An arginine stands at the edge of a largely hydrophobic patch on the target, a gliding motility-associated protein with a GldM N-terminal domain, offering a positive charge beside aromatic and aliphatic side chains. The binder is a helical miniprotein of 63 residues. All structures here are computed, and each verdict rests on a predicted score for the interface, with no affinity measured.

Target sequence: MKKLFFLFAIIATLTSCQKTKDDLAVDFIKKSLRLMNNAGEEATIVSYGPLVPAQLKFEETEKGMQLKDEIDKINKEVSEDLKFLKQWAGIANIETDLDKVQSKIKLAHQLEDSLQAESLHFTYDTSMVMKPVVIKRNEGGIQITDTAYYFFDKTVTQLKGIKGKKNGTYQYFDFKTTYQRLTAPK

Starting binder: SQESLISFLIRQLEELIKKDPENKPEYEGLIKVLRRIRASGKDASGDLRDILIRVAFSVAAVD

This is the structural model for those sequences.
Amino acid sequence: MKKLFFLFAIIATLTSCQKTKDDLAVDFIKKSLRLMNNAGEEATIVSYGPLVPAQLKFEETEKGMQLKDEIDKINKEVSEDLKFLKQWAGIANIETDLDKVQSKIKLAHQLEDSLQAESLHFTYDTSMVMKPVVIKRNEGGIQITDTAYYFFDKTVTQLKGIKGKKNGTYQYFDFKTTYQRLTAPK
Amino acid sequence: SQESLISFLIRQLEELIKKDPENKPEYEGLIKVLRRIRASGKDASGDLRDILIRVAFSVAAVD
Repeated sequence: MKKLFFLFAIIATLTSCQKTKDDLAVDFIKKSLRLMNNAGEEATIVSYGPLVPAQLKFEETEKGMQLKDEIDKINKEVSEDLKFLKQWAGIANIETDLDKVQSKIKLAHQLEDSLQAESLHFTYDTSMVMKPVVIKRNEGGIQITDTAYYFFDKTVTQLKGIKGKKNGTYQYFDFKTTYQRLTAPK
Repeated sequence: SQESLISFLIRQLEELIKKDPENKPEYEGLIKVLRRIRASGKDASGDLRDILIRVAFSVAAVD
């Protein structure tokens, strides 16, 4: 009787005194968005997803985005070059120009292979947790509703980065890497 | 306006230096970046938003 009552009191005390990791994440996100709104952002939280283990793809990183953008640029150039050469086929000698297009195609394939290899060997801190947040915001006068992912250490004491949608594509902002880029000598 | 955002961010970073002196070098580094952007007069909306997000989380952490 006395031991059971004492144990119940200990359990009740512990549960009433602790914030969950989810509560900490929500508090962090709300405070952060409040400051951003004071700075002139127009962001409203629509809903929260569950706090889950972090998920990050190489293609979502700054390096992955740069590599993907390079591949896309080359493929666009190839498409435009082929369209141009089709117009002149039979009128001019296009052999040298066609060889240049083939070289671009080969380079794009090499970069695609590199992207795939980097994606297979990509590692990140898997002890991180992430919180999805559906946010209604204004971007260039247009109202947008999409999900942002807030990344924390496993104890939810530090923000590690944010994954957000920009021009239809998710991009991860690592605060350490972003700081190094911003403060690098110019 | 970009000028008013820069001024706001510098004020927030100066308060962070007082409240969180352990990270003073990081905050001073960001102030230098903001001053450089202001002096250049170039549109840096992307970089300013990145700084705003970083500052907002530091402010949320120090309460």

That arginine is the target's R181, on a helix that also carries F175, T178, Y179, L182 and T183. Another target helix supplies F28, K31, S32, L35, M36 and A39, and strands add I162 and F173. The binder's third helix runs across these surfaces, pairing D47 and D50 with R181. Its first helix leans on the target's L35, and its second on Y179. The starting design is the initial running best, and each trial modifies the running best of the moment.

Trial 1 makes P25D in the binder's second helix, and the change is predicted to be tolerated, ranking about level. Proline and aspartate both only graze the target's Y179, so the new charge probably has little to interact with. The binder keeps P25.

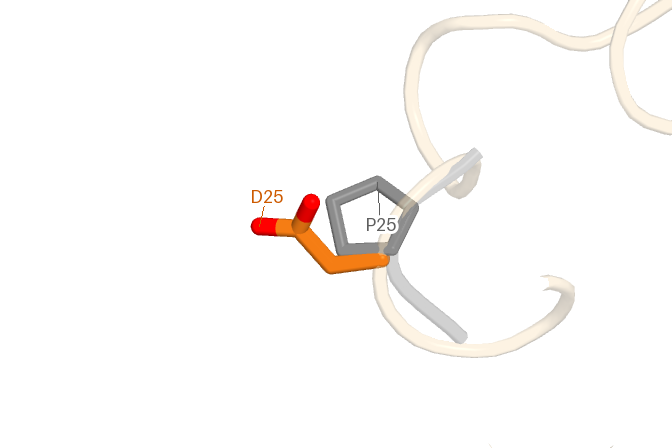
P25D, with the old side chain in gray and the new in orange; target residues, blue in the close-ups, are too distant to be drawn here. The close-ups each come from a single predicted structure, whose polar contacts are dashed; some don't hold up in repeat predictions, and the text doesn't count them.

Trial 2, R54T in the third helix, is a predicted gain. Threonine rests against the target's F175, as arginine did, while the binder's I53 loses touch with that ring. The contacts do not explain the gain, though a compact side chain may suit an aromatic neighbor better than a long, charged one. R54T enters the running best.

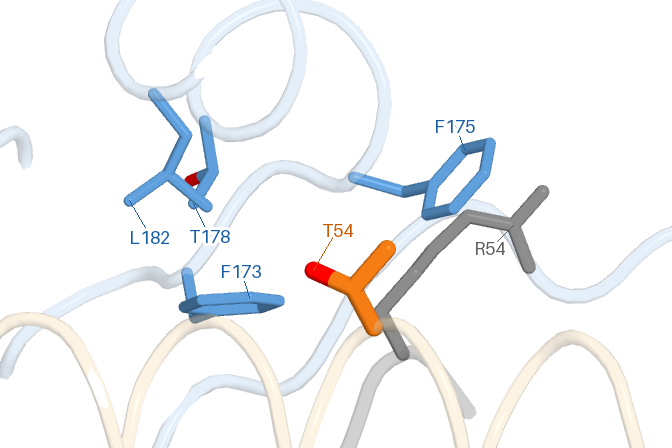
R54T beside the target's F173, F175, T178 and L182.

Trial 3 tries L30A in the second helix, which is predicted to be severely damaging. Leucine lies against the target's Y179, and with alanine no reliable binding arrangement emerges. A methyl group presumably cannot reach the ring, and the binder's own packing may suffer too. L30 stays.

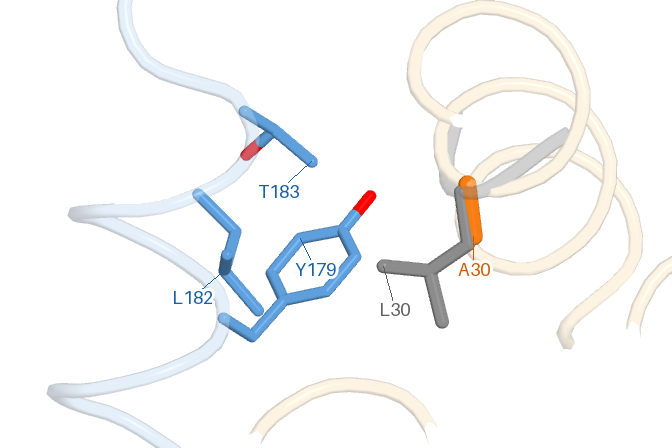
L30A laid onto the earlier design's pose, with the target's Y179, L182 and T183.

In trial 4, I53V in the third helix is essentially neutral by the score. Valine meets the same target residues as isoleucine, M36 and F173, suggesting that this hydrophobic spot can spare a carbon. The running best is unchanged.

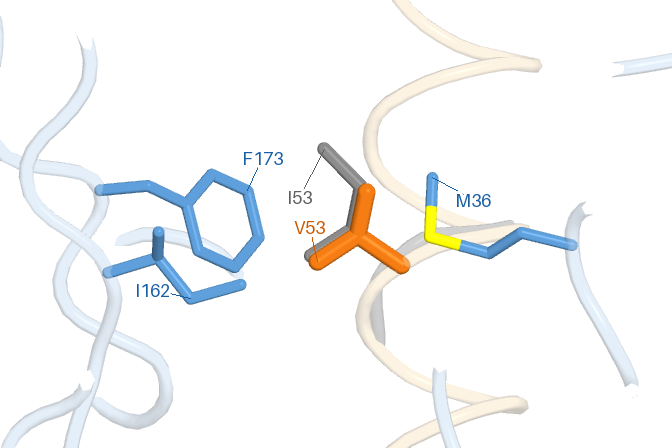
I53V among the target's M36, I162 and F173.

Trial 5 introduces A56V, a turn further along, and gives a predicted loss. Alanine sits against the target's S32 and L35, and valine reaches M36 as well. However, the binder's I53 loses M36, A60 loses K31 and D50 loses T178, while its R49 approaches the like-charged R137 of the target. Despite some new contacts elsewhere, the branched side chain seems to wedge the helices out of their close fit. A56 is retained.

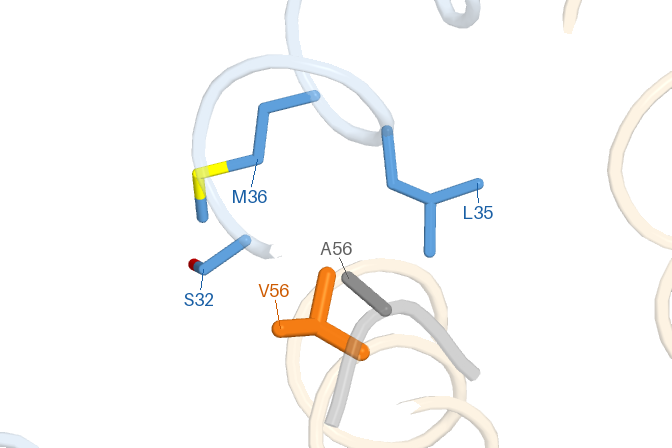
A56V facing the target's S32, L35 and M36.

Trial 6 combines I53L/A61T, and the result is expected to be a stronger binder. Leucine keeps isoleucine's contacts with the target's M36 and F173. At position 61, alanine only brushes the target's F28, and threonine also skims T157, Q158 and L159. Leucine's greater liking for helices or threonine's longer reach could help, but neither change is tested alone, so neither can take the credit. Both are carried forward.

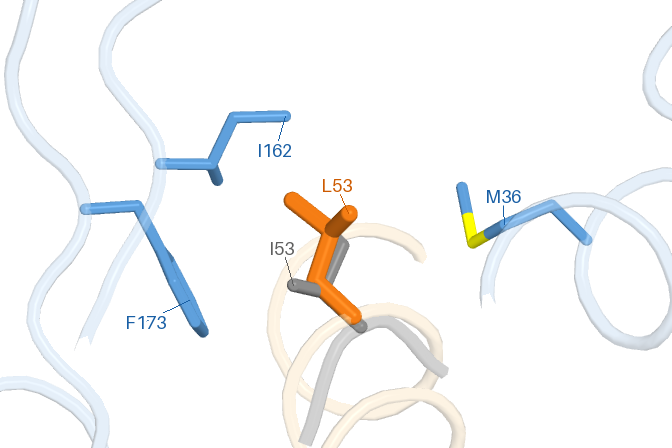
The I53L change, with the target's M36, I162 and F173.

With A56R, trial 7 brings a large predicted loss. Alanine now nestles against the target's S32, L35 and M36, whereas the arginine variant cannot be docked with confidence. A long, charged side chain probably finds neither room nor enough water between these helices. The change is dropped.

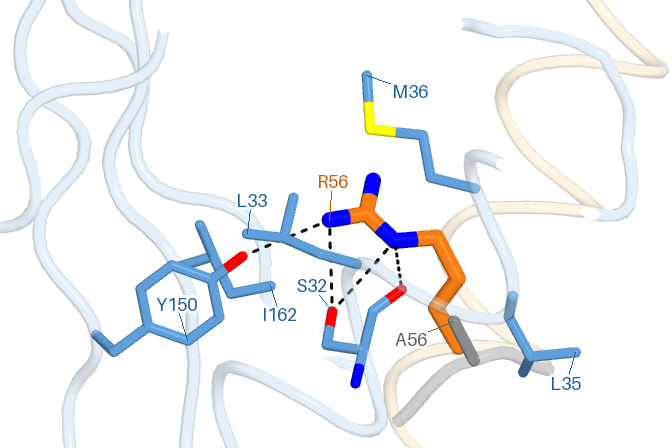
A56R with nearby target residues, including S32, L35, M36, Y150 and I162.

Trial 8, A56I, is inferior by the score. Isoleucine touches the same target residues as alanine, and a few contacts appear elsewhere, but the binder's D47 and R49 lose their salt bridges to the target's R181 and E41, and A60 again leaves K31. Together with valine and arginine, this suggests that space is the constraint: even hydrophobic bulk disturbs the rest of the helix. Alanine remains.

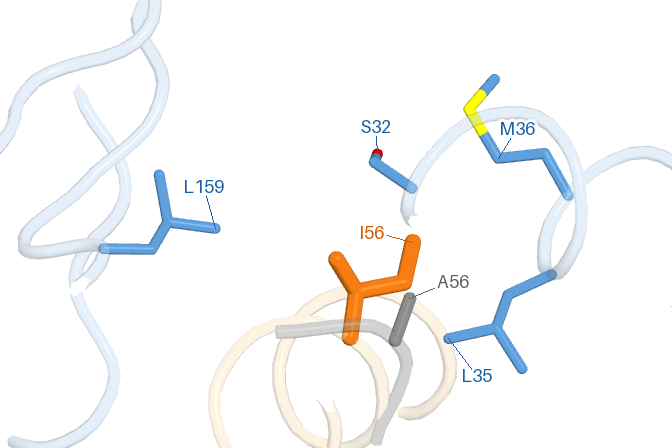
A56I next to the target's S32, L35, M36 and L159.

Trial 9 repeats L30A on the updated running best, and it is expected to be a far weaker binder. Removing the leucine that covers the target's Y179 again leaves no dependable model of the complex. The changes adopted in the third helix evidently do not compensate, and L30 is kept.

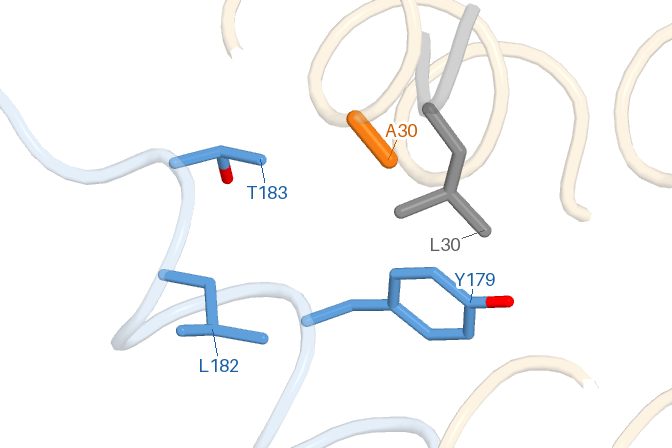
L30A near the target's Y179, L182 and T183.

Trial 10 pairs Q12I/F57L and is predicted to be damaging. In the first helix, isoleucine contacts the target's L35 just as glutamine does. In the third, phenylalanine lies over the target's L159, G161, I162 and F173, and leucine trades F173 for D174. The binder gains contacts with F175 and a hydrogen bond to the backbone of L159, but its D50, A56 and A60 lose T178, L35 and K31 respectively. Lost aromatic packing is a plausible cause, although the two changes cannot be separated. Neither is adopted.

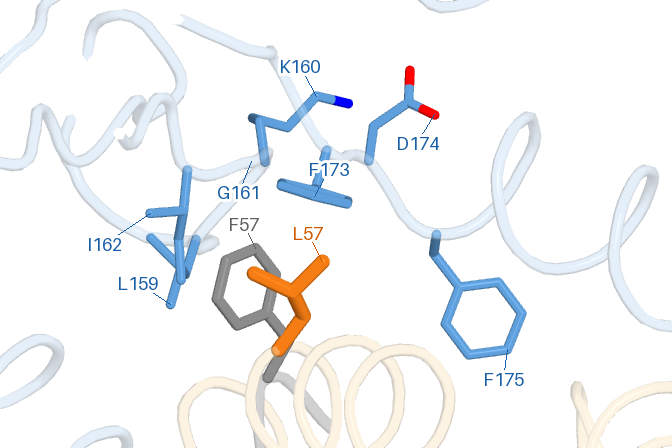
The F57L change, with target residues including L159, G161, I162, F173 and D174.

Trial 11 makes D50F, which is far inferior by the score. Aspartate forms a salt bridge with the target's R181 while touching F173, T178 and L182. Phenylalanine packs against F175, T178 and L182 but cannot pair with the charge, and the binder's L53 and T54 lose their aromatic partners, F173 and F175. New hydrogen bonds from the second helix do not make up for this. Both the missing charge and the added bulk probably contribute, and D50 stays.

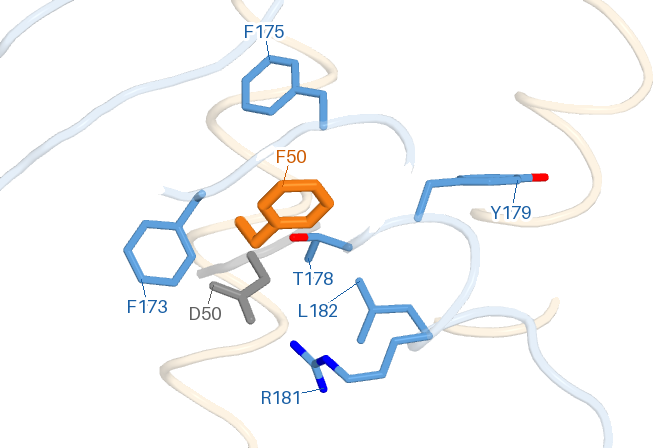
D50F among target residues including F175, T178, R181 and L182.

In trial 12, A60L near the end of the third helix is predicted to be highly damaging. Alanine fits against the target's F28, K31 and S32, and with leucine no credible complex is found. Position 60 lies a turn beyond A56, facing the same target helix, and appears similarly short of room. The running best keeps alanine.

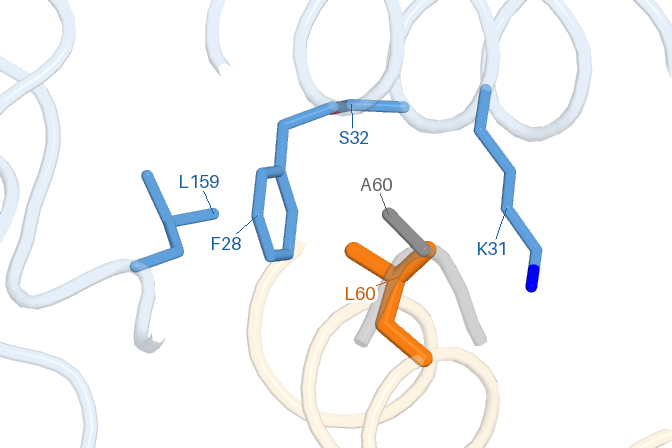
A60L with the target's F28, K31, S32 and L159.

Trial 13, L53Q/A56D, produces a large predicted loss. Glutamine keeps leucine's target partners, M36 and F173, and adds I162, but aspartate gives up alanine's S32, L35 and M36 for F28. The whole binder shifts, with its F8 leaving the target's N38 and A39 and its Q12 leaving L35. Burying polar groups on this greasy surface is probably costly, though the blame cannot be divided between the changes. Both are discarded.

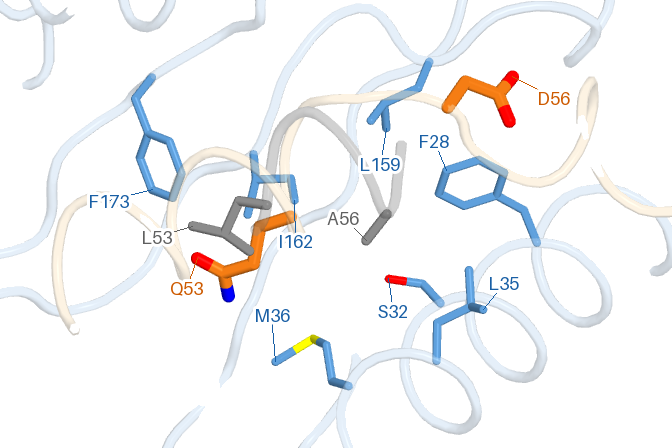
L53Q/A56D with target residues including F28, S32, L35, M36, I162 and F173.

Trial 14 tests D50N, which is expected to be a weaker binder. Asparagine still touches the target's F173 and T178, but the salt bridge to R181 and the contact with L182 disappear, and the binder's F57 loses F173. Because asparagine is nearly the shape of aspartate, this points to the charge itself as useful. The milder loss than with phenylalanine suggests that size matters too. D50 is retained.

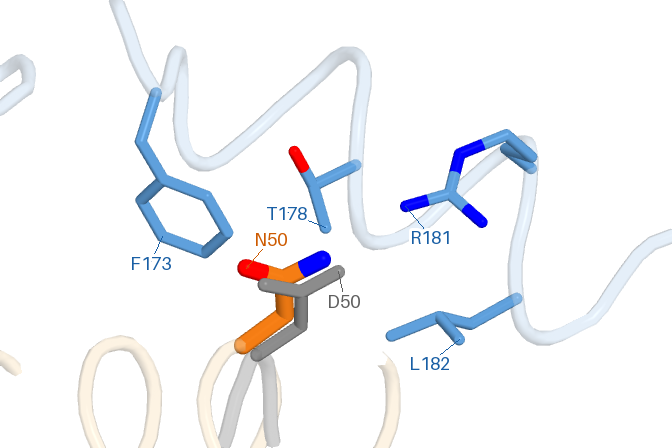
D50N beside the target's F173, T178, R181 and L182.

In trial 15, I51Y is far inferior by the score. Isoleucine in the third helix rests on the target's L182, while the tyrosine variant has no trustworthy placement. Its larger ring may crowd the target helix or the binder's own core, but there are no modelled contacts to settle which. I51 stays.

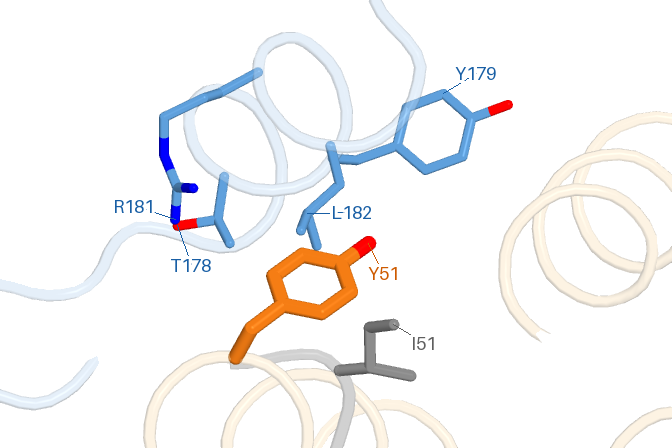
I51Y laid onto the earlier design's pose, with the target's T178, Y179, R181 and L182.

Trial 16 makes G29A in the second helix, and it is predicted to be advantageous. Glycine is only marginally in contact with the target's Y179 and T183, whereas alanine sits against T183. The binder's L30 now reaches T183 too, and E26 gains a backbone hydrogen bond with Y179. The methyl group likely fills a small gap and steadies the helix. G29A joins the running best.

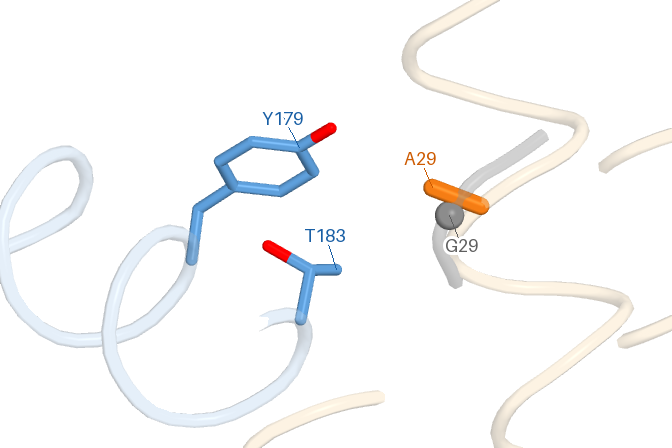
G29A facing the target's Y179 and T183.

The best design overall carries G29A/I53L/R54T/A61T. It is far superior to the start by the score, and its interface is predicted with confidence.

Final binder: SQESLISFLIRQLEELIKKDPENKPEYEALIKVLRRIRASGKDASGDLRDILLTVAFSVATVD

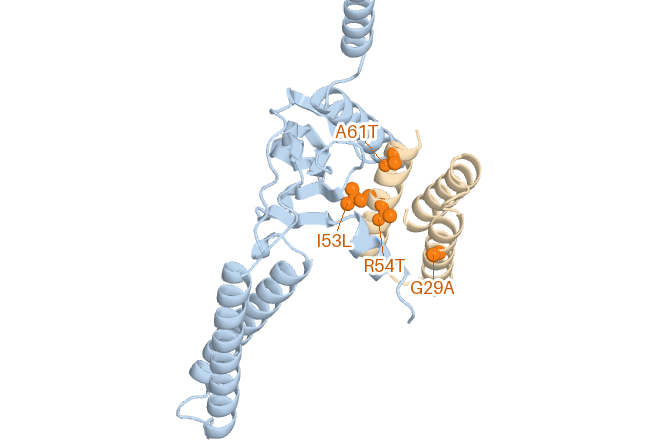
The final complex, with the target in pale blue, the binder in pale orange and the side chains that differ from the start as orange spheres.

For this target, the predictions favor a closely seated third helix, supported by hydrophobic contacts from the second. Binder position 30 needs a side chain like leucine to cover the target's Y179, and alanine at 29 extends that patch toward T183. Position 50 favors aspartate, joining D47 opposite the target's R181, while isoleucine at 51 suits L182. An aliphatic residue at 53 fits M36 and F173, and threonine is preferred to arginine at 54, beside F175. Phenylalanine at 57 is worth keeping over the target's L159, G161, I162 and F173, though that evidence comes from a paired change. The binder's F8 on L35 and R49 opposite E41 also contribute contacts but are untested.

Positions 56 and 60 favor alanine, apparently because the target helix bearing S32 leaves so little room. The predictions argue against added bulk there or at 51, against shortening L30 to alanine, against removing the charge at 50, and against making 53 and 56 polar together.